User: What is the target?

Advisor: It is an SsgA family regulator of sporulation and cell division from Streptomycetaceae, possibly a single domain of the protein.

User: Here is its sequence: MRIAQAGAACIPVPVPSVVPLVLRYDSEDPYAVVLDFPTAAAELSAPAAVGPEVAEGGEVSWRVSRELLWAGVRGPAGEGDFRLFPFDERLTELEFHHPLGVALALVGTADLRSFLSATADAVRPGTEHRHVHWPDTVEALLRIADS

And here is the starting antibody Fv: VH: QVQLQQSGPGLVKPSGTLSLTCAVSGASVSDPLQWSWVRQSPGRGLEWIGGIYGGGYTEYSPSLKSRVTMSVDQPKNQFSLHLTSVTAADTAVYYCARFGNRSSYWGQGTLVTVSS VL: DIQLTQSPSSLSVSVGDRVTITCRASQAILYYLAWYQQKPGKAPKLLLYAVSNLQSGVPSRFSGSGSGTDFTLTISSLQPEDFATYYCQHNYFGAFFGGGTKVEIK

Modelled complex:
């Protein structure tokens, strides 16, 4: 099952601007949410080694933890190159960290919650493993650990 | 319309525990903004003590971290400060506050004196 | 730890003067800087957020600028109600304040 929600984000620096944002979720990748910025903002691009995927026409995509997004709408949260926190009563700030800098985006907190609730209806938190095919080698290792 | 109302004793003995409570109306303490305590010694500047977010994330000032705890009471819509092992240096006006990047709301302030 | 150093610590000025207050961070802080005004016996009042954005109801004579580590609050023509103490604040995962600048009548 695939879920998408179209919306907008504010890129606050160097000069505030509003760009399209699409949130995507695939139940076959149940731990992750994809943030698509279909009209490129150079400020969201990262160095190629660890950054987002940049397509022809400048589209930018970020794959982030669903659990991290849910924590971040309630208070500061961060893991690796992605951090977020409540900016004000209505906005959540997303931070995409790279060795060469930080890319910032502001997103409606209600939009994030609405999308995350829709993903929870599709794949209940705590049942994600039922939507992932574990390799036989991982199953074998788990059986050894239990013995 | 968010209002913060402080309560707690204004006198604490040395080595005791300073305890203050902030009652929130017009908003929920579960709101995902920073619920904070700030103090100001007589004739001195503002010192942030720490903050707690509606989701439970906490951050304390490094200089006070070893003596500070904060908590949220969701049923009562309140949050609280506890500062242990107080000395005369902890005498100050204490404020509760809610911080966002585009707004702040403050309690009325409570003078707490540490004295025998 | 990020420390904020305000200067000057006090100013003696007249109505109509242009007032400039600086805030220096110990390391770069992006746009996570706010300015507060406090009058005696009152809680602080937010003036500017994100370096240069005026809070609703704040007069246009107040302005903010800066980037990186160096930030400035400017009052273009001081009014009688502007005599107060001003604080910068770094508001990223914490709410750390500068030491304050007292603006007094000459």
């Amino acid at each position: 099952m695939r879920i998408a929600q179209a919306g907008a984000a504010c890129i606050p620096v160097p000069v505030p601007s509003v760009v399209p944002l699409v949130l995507r979720y695939d139940s076959e990748d149940p731990y992750a949410v994809v943030l698509d910025f279909p009209t490129a903002a150079a400020e969201l691009s990262a160095p190629a080694a660890v950054g987002p995927e940049v397509a022809e026409g400048g589209e930018v995509s970020w794959r982030v933890s669903r659990e991290l997004l849910w924590a971040g709408v309630r208070g500061p949260a961060g893991e690796g190159d992605f951090r977020l926190f409540p900016f004000d009563e209505r906005l959540t700030e997303l931070e995409f960290h790279h060795p060469l800098g930080v890319a910032l985006a502001l997103v409606g907190t209600a939009d994030l919650r609405s999308f995350l609730s829709a993903t929870a209806d599709a794949v209940r938190p705590g049942t994600e493993h039922r939507h992932v095919h574990w390799p036989d080698t991982v199953e074998a290792l788990l059986r050894i650990a239990d013995s | 319309q968010v209002q913060l109302q402080q309560s707690g004793p204004g006198l604490v003995k040395p080595s005791g525990t300073l305890s203050l409570t902030c009652a929130v109306s017009g908003a929920s303490v579960s709101d995902p903004l920073q619920w904070s305590w700030v103090r100001q010694s007589p004739g001195r500047g503002l010192e942030w003590i720490g903050g707690i977010y509606g989701g439970g994330y906490t951050e304390y000032s490094p200089s006070l971290k070893s003596r500070v705890t904060m908590s949220v009471d969701q049923p009562k819509n309140q949050f609280s400060l506890h500062l242990t092992s107080v000395t005369a240096a902890d005498t100050a006006v204490y404020y509760c506050a809610r911080f966002g990047n585009r707004s702040s709301y403050w309690g009325q302030g409570t003078l707490v004196t540490v004295s025998s | 730890d990020i420390q904020l150093t305000q200067s000057p610590s006090s100013l003696s000025v007249s109505v109509g003067d242009r007032v400039t207050i600086t805030c220096r961070a110990s390391q770069a802080i992006l746009y996570y800087l706010a300015w507060y005004q406090q009058k005696p016996g009152k809680a602080p009042k937010l003036l500017l957020y994100a370096v240069s954005n005026l809070q609703s109801g704040v007069p246009s004579r107040f302005s903010g600028s800066g980037s990186g580590t160096d930030f400035t609050l400017t009052i273009s023509s001081l009014q009688p109600e502007d005599f107060a103490t001003y604080y910068c604040q770094h508001n990223y995962f914490g709410a750390f304040f500068g030491g304050g600048t007292k603006v007094e009548i000459k």

Where is the site?

Advisor: It spans the target's Arg74, Gly75 and Pro76, the stretch from Phe85 to Glu89, and strand residues including Glu93, Glu95 and Leu104, so it mixes hydrophobic rings with acidic side chains. Numbering is sequential along each chain. All structures here are modeled, so every binding effect is a prediction, not a measurement.

User: If tyrosine in place of VH Gly100 were adopted, would it be worth keeping for binding?

Advisor: No, predicted binding declines. This CDR-H3 glycine only grazes the target's Phe87. The mutant has no reliable pose, so crowding by the large ring is only a guess.

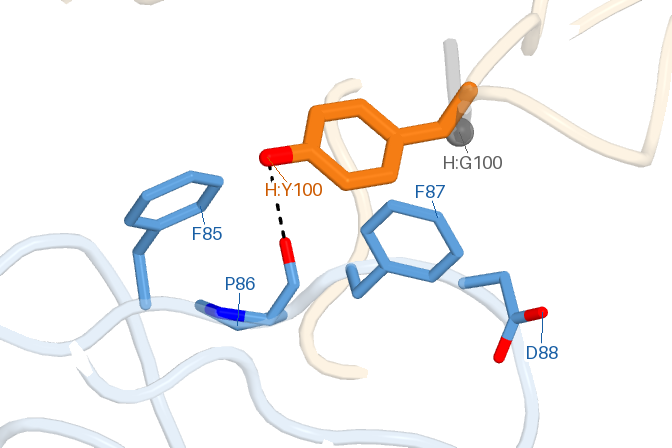
Tyrosine in place of VH Gly100 near target Phe85 to Asp88, with the old residue gray, the new one orange and the target blue. Here and below, any dashes link polar atoms that lie close in one sampled model; the discussion ignores those that don't recur across predictions.

User: What does alanine in place of VH Leu33 do to affinity?

Advisor: It lowers predicted affinity sharply. In CDR-H1, the leucine rests against the target's Asp88 and Glu89. The mutant cannot be placed with confidence, but a methyl group is probably too short to cover that loop.

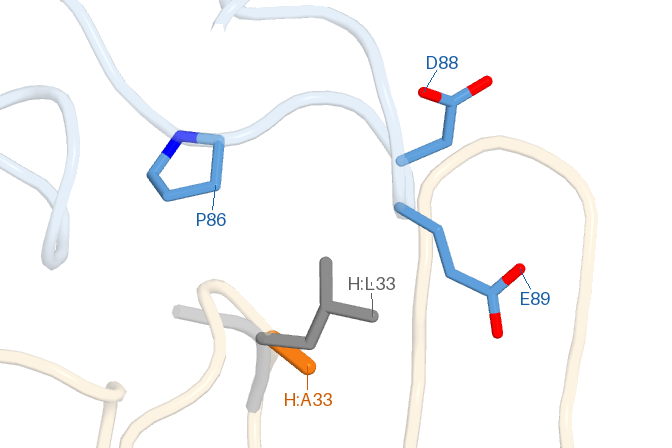
Alanine in place of VH Leu33, overlaid on the parent's pose, with target Pro86, Asp88 and Glu89.

User: Does asparagine in place of VH Tyr53 reduce affinity?

Advisor: Yes, it is predicted to. This CDR-H2 ring lies against the target's Gly75 and Pro76, a surface suited to a flat aromatic face. A small polar amide would plausibly cover it poorly, though the mutant's pose is uncertain.

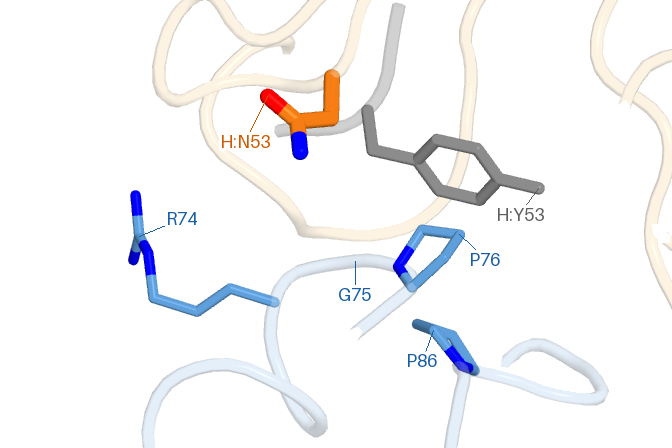
Asparagine in place of VH Tyr53, overlaid on the parent's pose, with target Arg74, Gly75, Pro76 and Pro86.

User: Would glutamine in place of VH Asn101 be worth keeping?

Advisor: Yes, predicted binding improves greatly. The CDR-H3 asparagine touches the target's Phe87 and forms a backbone-to-backbone hydrogen bond with it. Glutamine keeps both and also reaches target Phe85, while VL Tyr31 loses contact with Phe87. The extra methylene seems to let it fit against both rings. This mutant becomes the parent.

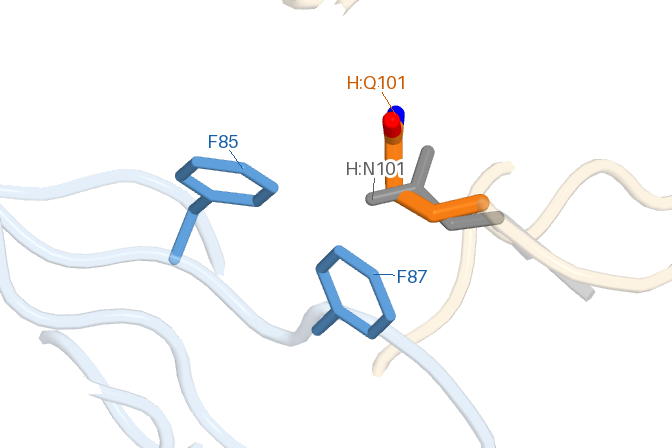
Glutamine in place of VH Asn101, with target Phe85 and Phe87.

User: What does lysine in place of VL Tyr92 do to affinity?

Advisor: Nothing meaningful; computed affinity holds steady. The CDR-L3 tyrosine contacts the target's Phe85 and Glu95 and hydrogen-bonds to the latter. Lysine still meets Phe85 and forms a salt bridge with Glu95, and VL Tyr31 regains target Phe87. One polar partner apparently substitutes for another, and the parent keeps tyrosine.

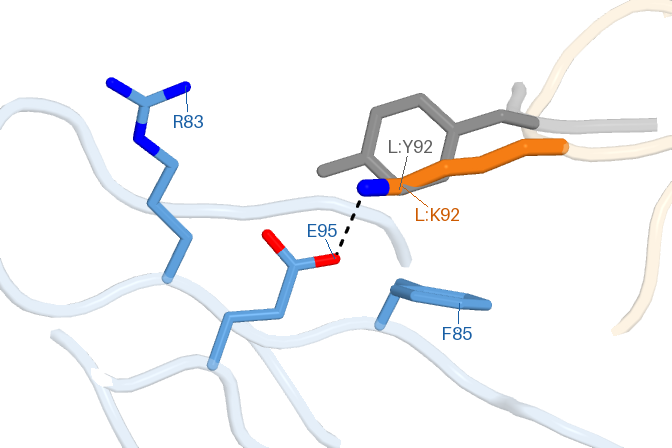
Lysine in place of VL Tyr92, with target Arg83, Phe85 and Glu95.

User: Does isoleucine in place of VH Pro32 reduce affinity?

Advisor: Yes, modeled affinity falls. Both residues sit against the target's Arg74 and Pro86, and VH Leu33 even gains contact with Pro86. The contacts do not explain the decline; perhaps proline's rigidity helps shape CDR-H1.

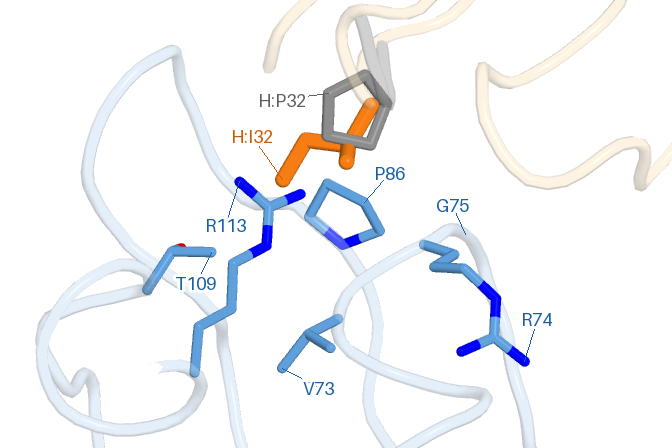
Isoleucine in place of VH Pro32, with target residues including Arg74 and Pro86.

User: If tyrosine replaced VL Leu30, would that be worth keeping?

Advisor: No, binding is expected to weaken. The CDR-L1 leucine just brushes the target's Val102. Tyrosine makes fuller contact there, and VH Tyr53 picks up target Pro86. The added contact brings no benefit, and the cause of the loss is unclear.

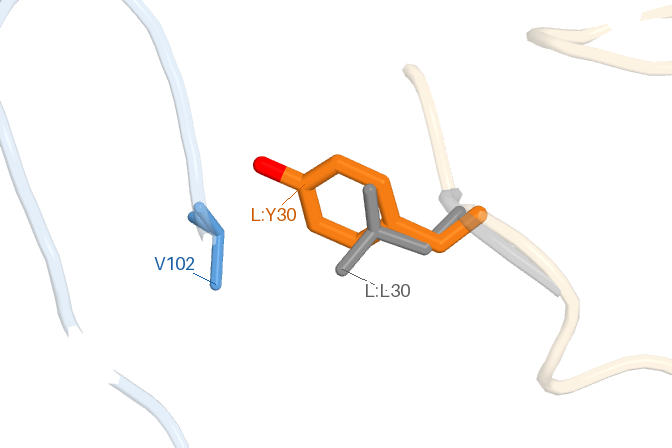
Tyrosine in place of VL Leu30, with target Val102.

User: How does glutamate in place of VL Phe93 affect affinity?

Advisor: Predicted affinity drops steeply. The CDR-L3 phenylalanine nestles against the target's Pro76 and Phe85, whereas glutamate holds no stable contact. VL Leu30, Tyr31 and Tyr92 gain contacts with target Val102, Phe87 and Arg83, respectively, without making up for it. A carboxylate is probably a poor match for this hydrophobic patch.

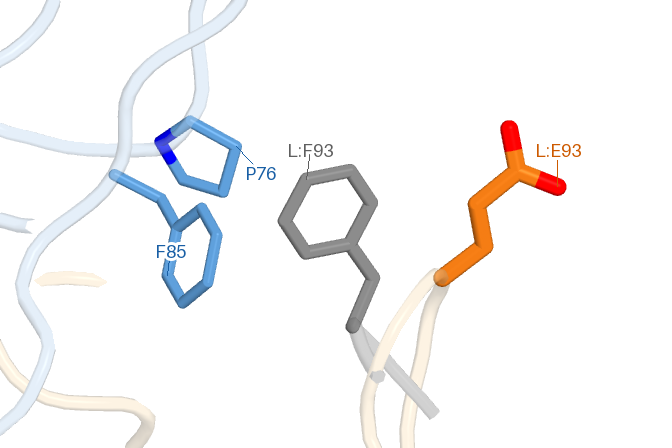
Glutamate in place of VL Phe93, with target Pro76 and Phe85.

User: Does glutamine in place of VH Tyr105 reduce affinity?

Advisor: No, the prediction leaves it about as is. This CDR-H3 tyrosine only skims the target's Glu89, and glutamine has no lasting contact, while VH Tyr53 gains target Pro86. The ring seems to contribute little directly. The parent stays unchanged.

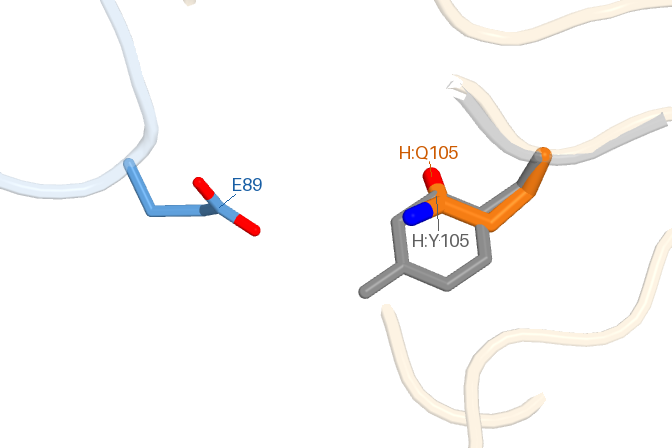
Glutamine in place of VH Tyr105, with target Glu89.

User: Would proline in place of VH Tyr105 be worth adopting?

Advisor: No, computed binding declines. Proline also gives up the faint contact with target Glu89, while VH Leu33 gains target Pro86. Since glutamine loses the same contact harmlessly, the likelier cause is proline's restricted backbone at the base of CDR-H3.

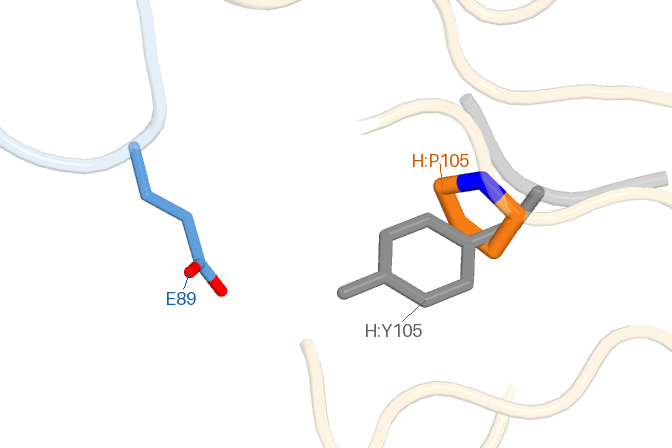
Proline in place of VH Tyr105, with target Glu89.

User: What does methionine in place of VH Tyr53 do to affinity?

Advisor: It lowers it greatly in the prediction. No dependable pose emerges to show what replaces the ring's contact with target Gly75 and Pro76. Taken with the asparagine mutant, this suggests that the flat shape matters and hydrophobicity alone is not enough.

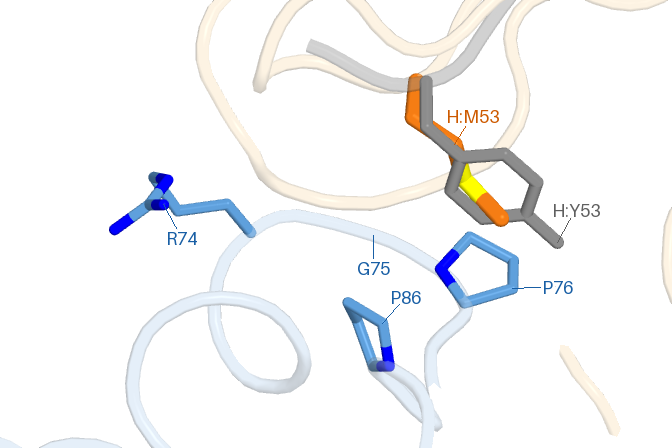
Methionine in place of VH Tyr53, with target Arg74, Gly75, Pro76 and Pro86.

User: Does isoleucine in place of VH Ser103 reduce affinity?

Advisor: Yes, modeled affinity goes down. The CDR-H3 serine hardly reaches the target's Glu89, while isoleucine presses against it. VH Tyr105 gains a hydrogen bond to Glu89 and VH Leu33 meets target Pro86, but VH Arg98 loses its close packing with Glu89. The hydrophobic bulk may disturb that charged pair.

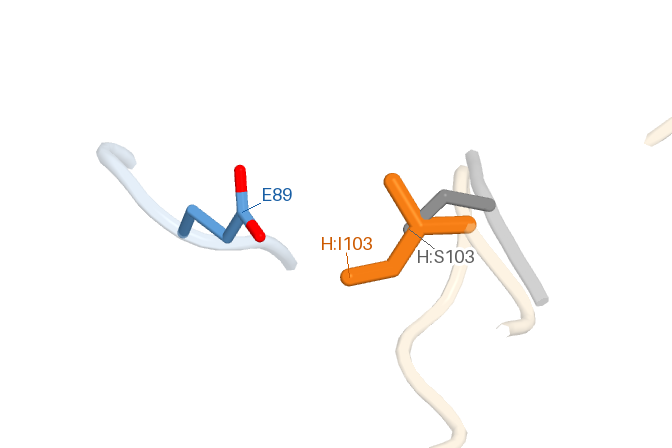
Isoleucine in place of VH Ser103, with target Glu89.

User: On the parent carrying VH Gln101, would asparagine in place of VH Tyr53 be worth keeping?

Advisor: No, predicted binding declines sharply. The ring that covers target Gly75 and Pro76 is gone, and the pose is again uncertain. The gain in CDR-H3 does not appear to make that ring dispensable.

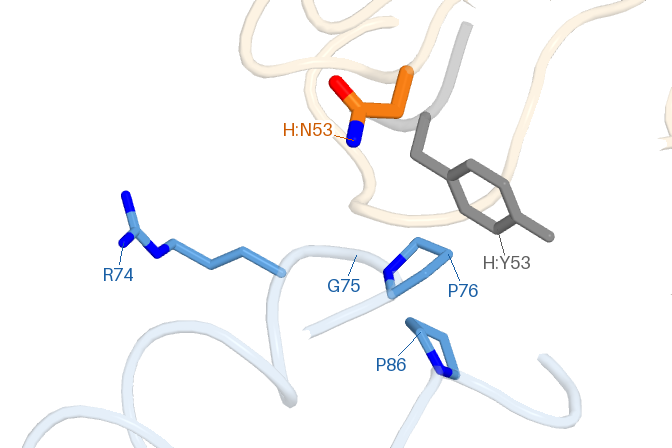
Asparagine in place of VH Tyr53, overlaid on the Gln101 parent's pose, with target Arg74, Gly75, Pro76 and Pro86.

User: What does threonine in place of VH Gly100 do to affinity?

Advisor: It raises predicted affinity. Where glycine only grazes the target's Phe87, threonine settles against Asp88, although VH Pro32 loses contact with target Pro86. A compact side chain may fill space that is too tight for tyrosine, though tyrosine was judged on the earlier parent. This substitution is carried forward.

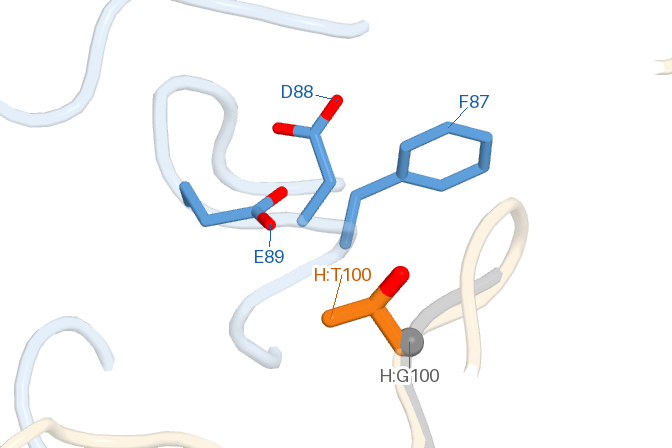
Threonine in place of VH Gly100, with target Phe87, Asp88 and Glu89.

User: Which design comes out best overall?

Advisor: The one with glutamine in place of VH Asn101 and threonine in place of VH Gly100. It is predicted to bind far better than the start, with a confidently modeled interface.

Its sequence is: VH: QVQLQQSGPGLVKPSGTLSLTCAVSGASVSDPLQWSWVRQSPGRGLEWIGGIYGGGYTEYSPSLKSRVTMSVDQPKNQFSLHLTSVTAADTAVYYCARFTQRSSYWGQGTLVTVSS VL: DIQLTQSPSSLSVSVGDRVTITCRASQAILYYLAWYQQKPGKAPKLLLYAVSNLQSGVPSRFSGSGSGTDFTLTISSLQPEDFATYYCQHNYFGAFFGGGTKVEIK

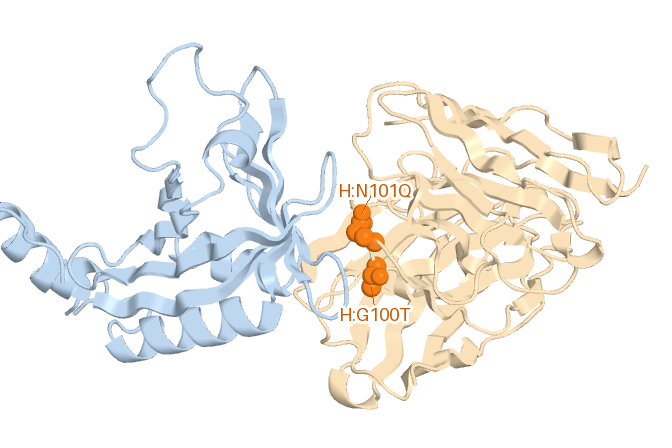
The final complex, with the target pale blue, the binder pale orange and the substituted side chains as orange spheres.

User: So what does this target want from a binder?

Advisor: The predictions favor aromatic rings at VH 53, against target Gly75 and Pro76, and at VL 93, against Pro76 and Phe85. Along the target's Phe85 to Glu89 stretch, they favor glutamine's reach at VH 101, a compact threonine at VH 100 and leucine's bulk at VH 33, with proline retained at VH 32.

The target's acidic residues take charged or hydrogen-bonding partners. VH Arg98 and Arg102 pair with Glu89 and Asp88, and VL Tyr31 and Tyr32 bond to Glu93, though none of these four is varied here. At VL 92, tyrosine and lysine serve target Glu95 about equally.

The predictions argue against shrinking VH Leu33, replacing the ring at VH 53, putting an acid at VL 93 or proline at VH 105, and adding large side chains at VH 100, VH 103 or VL 30.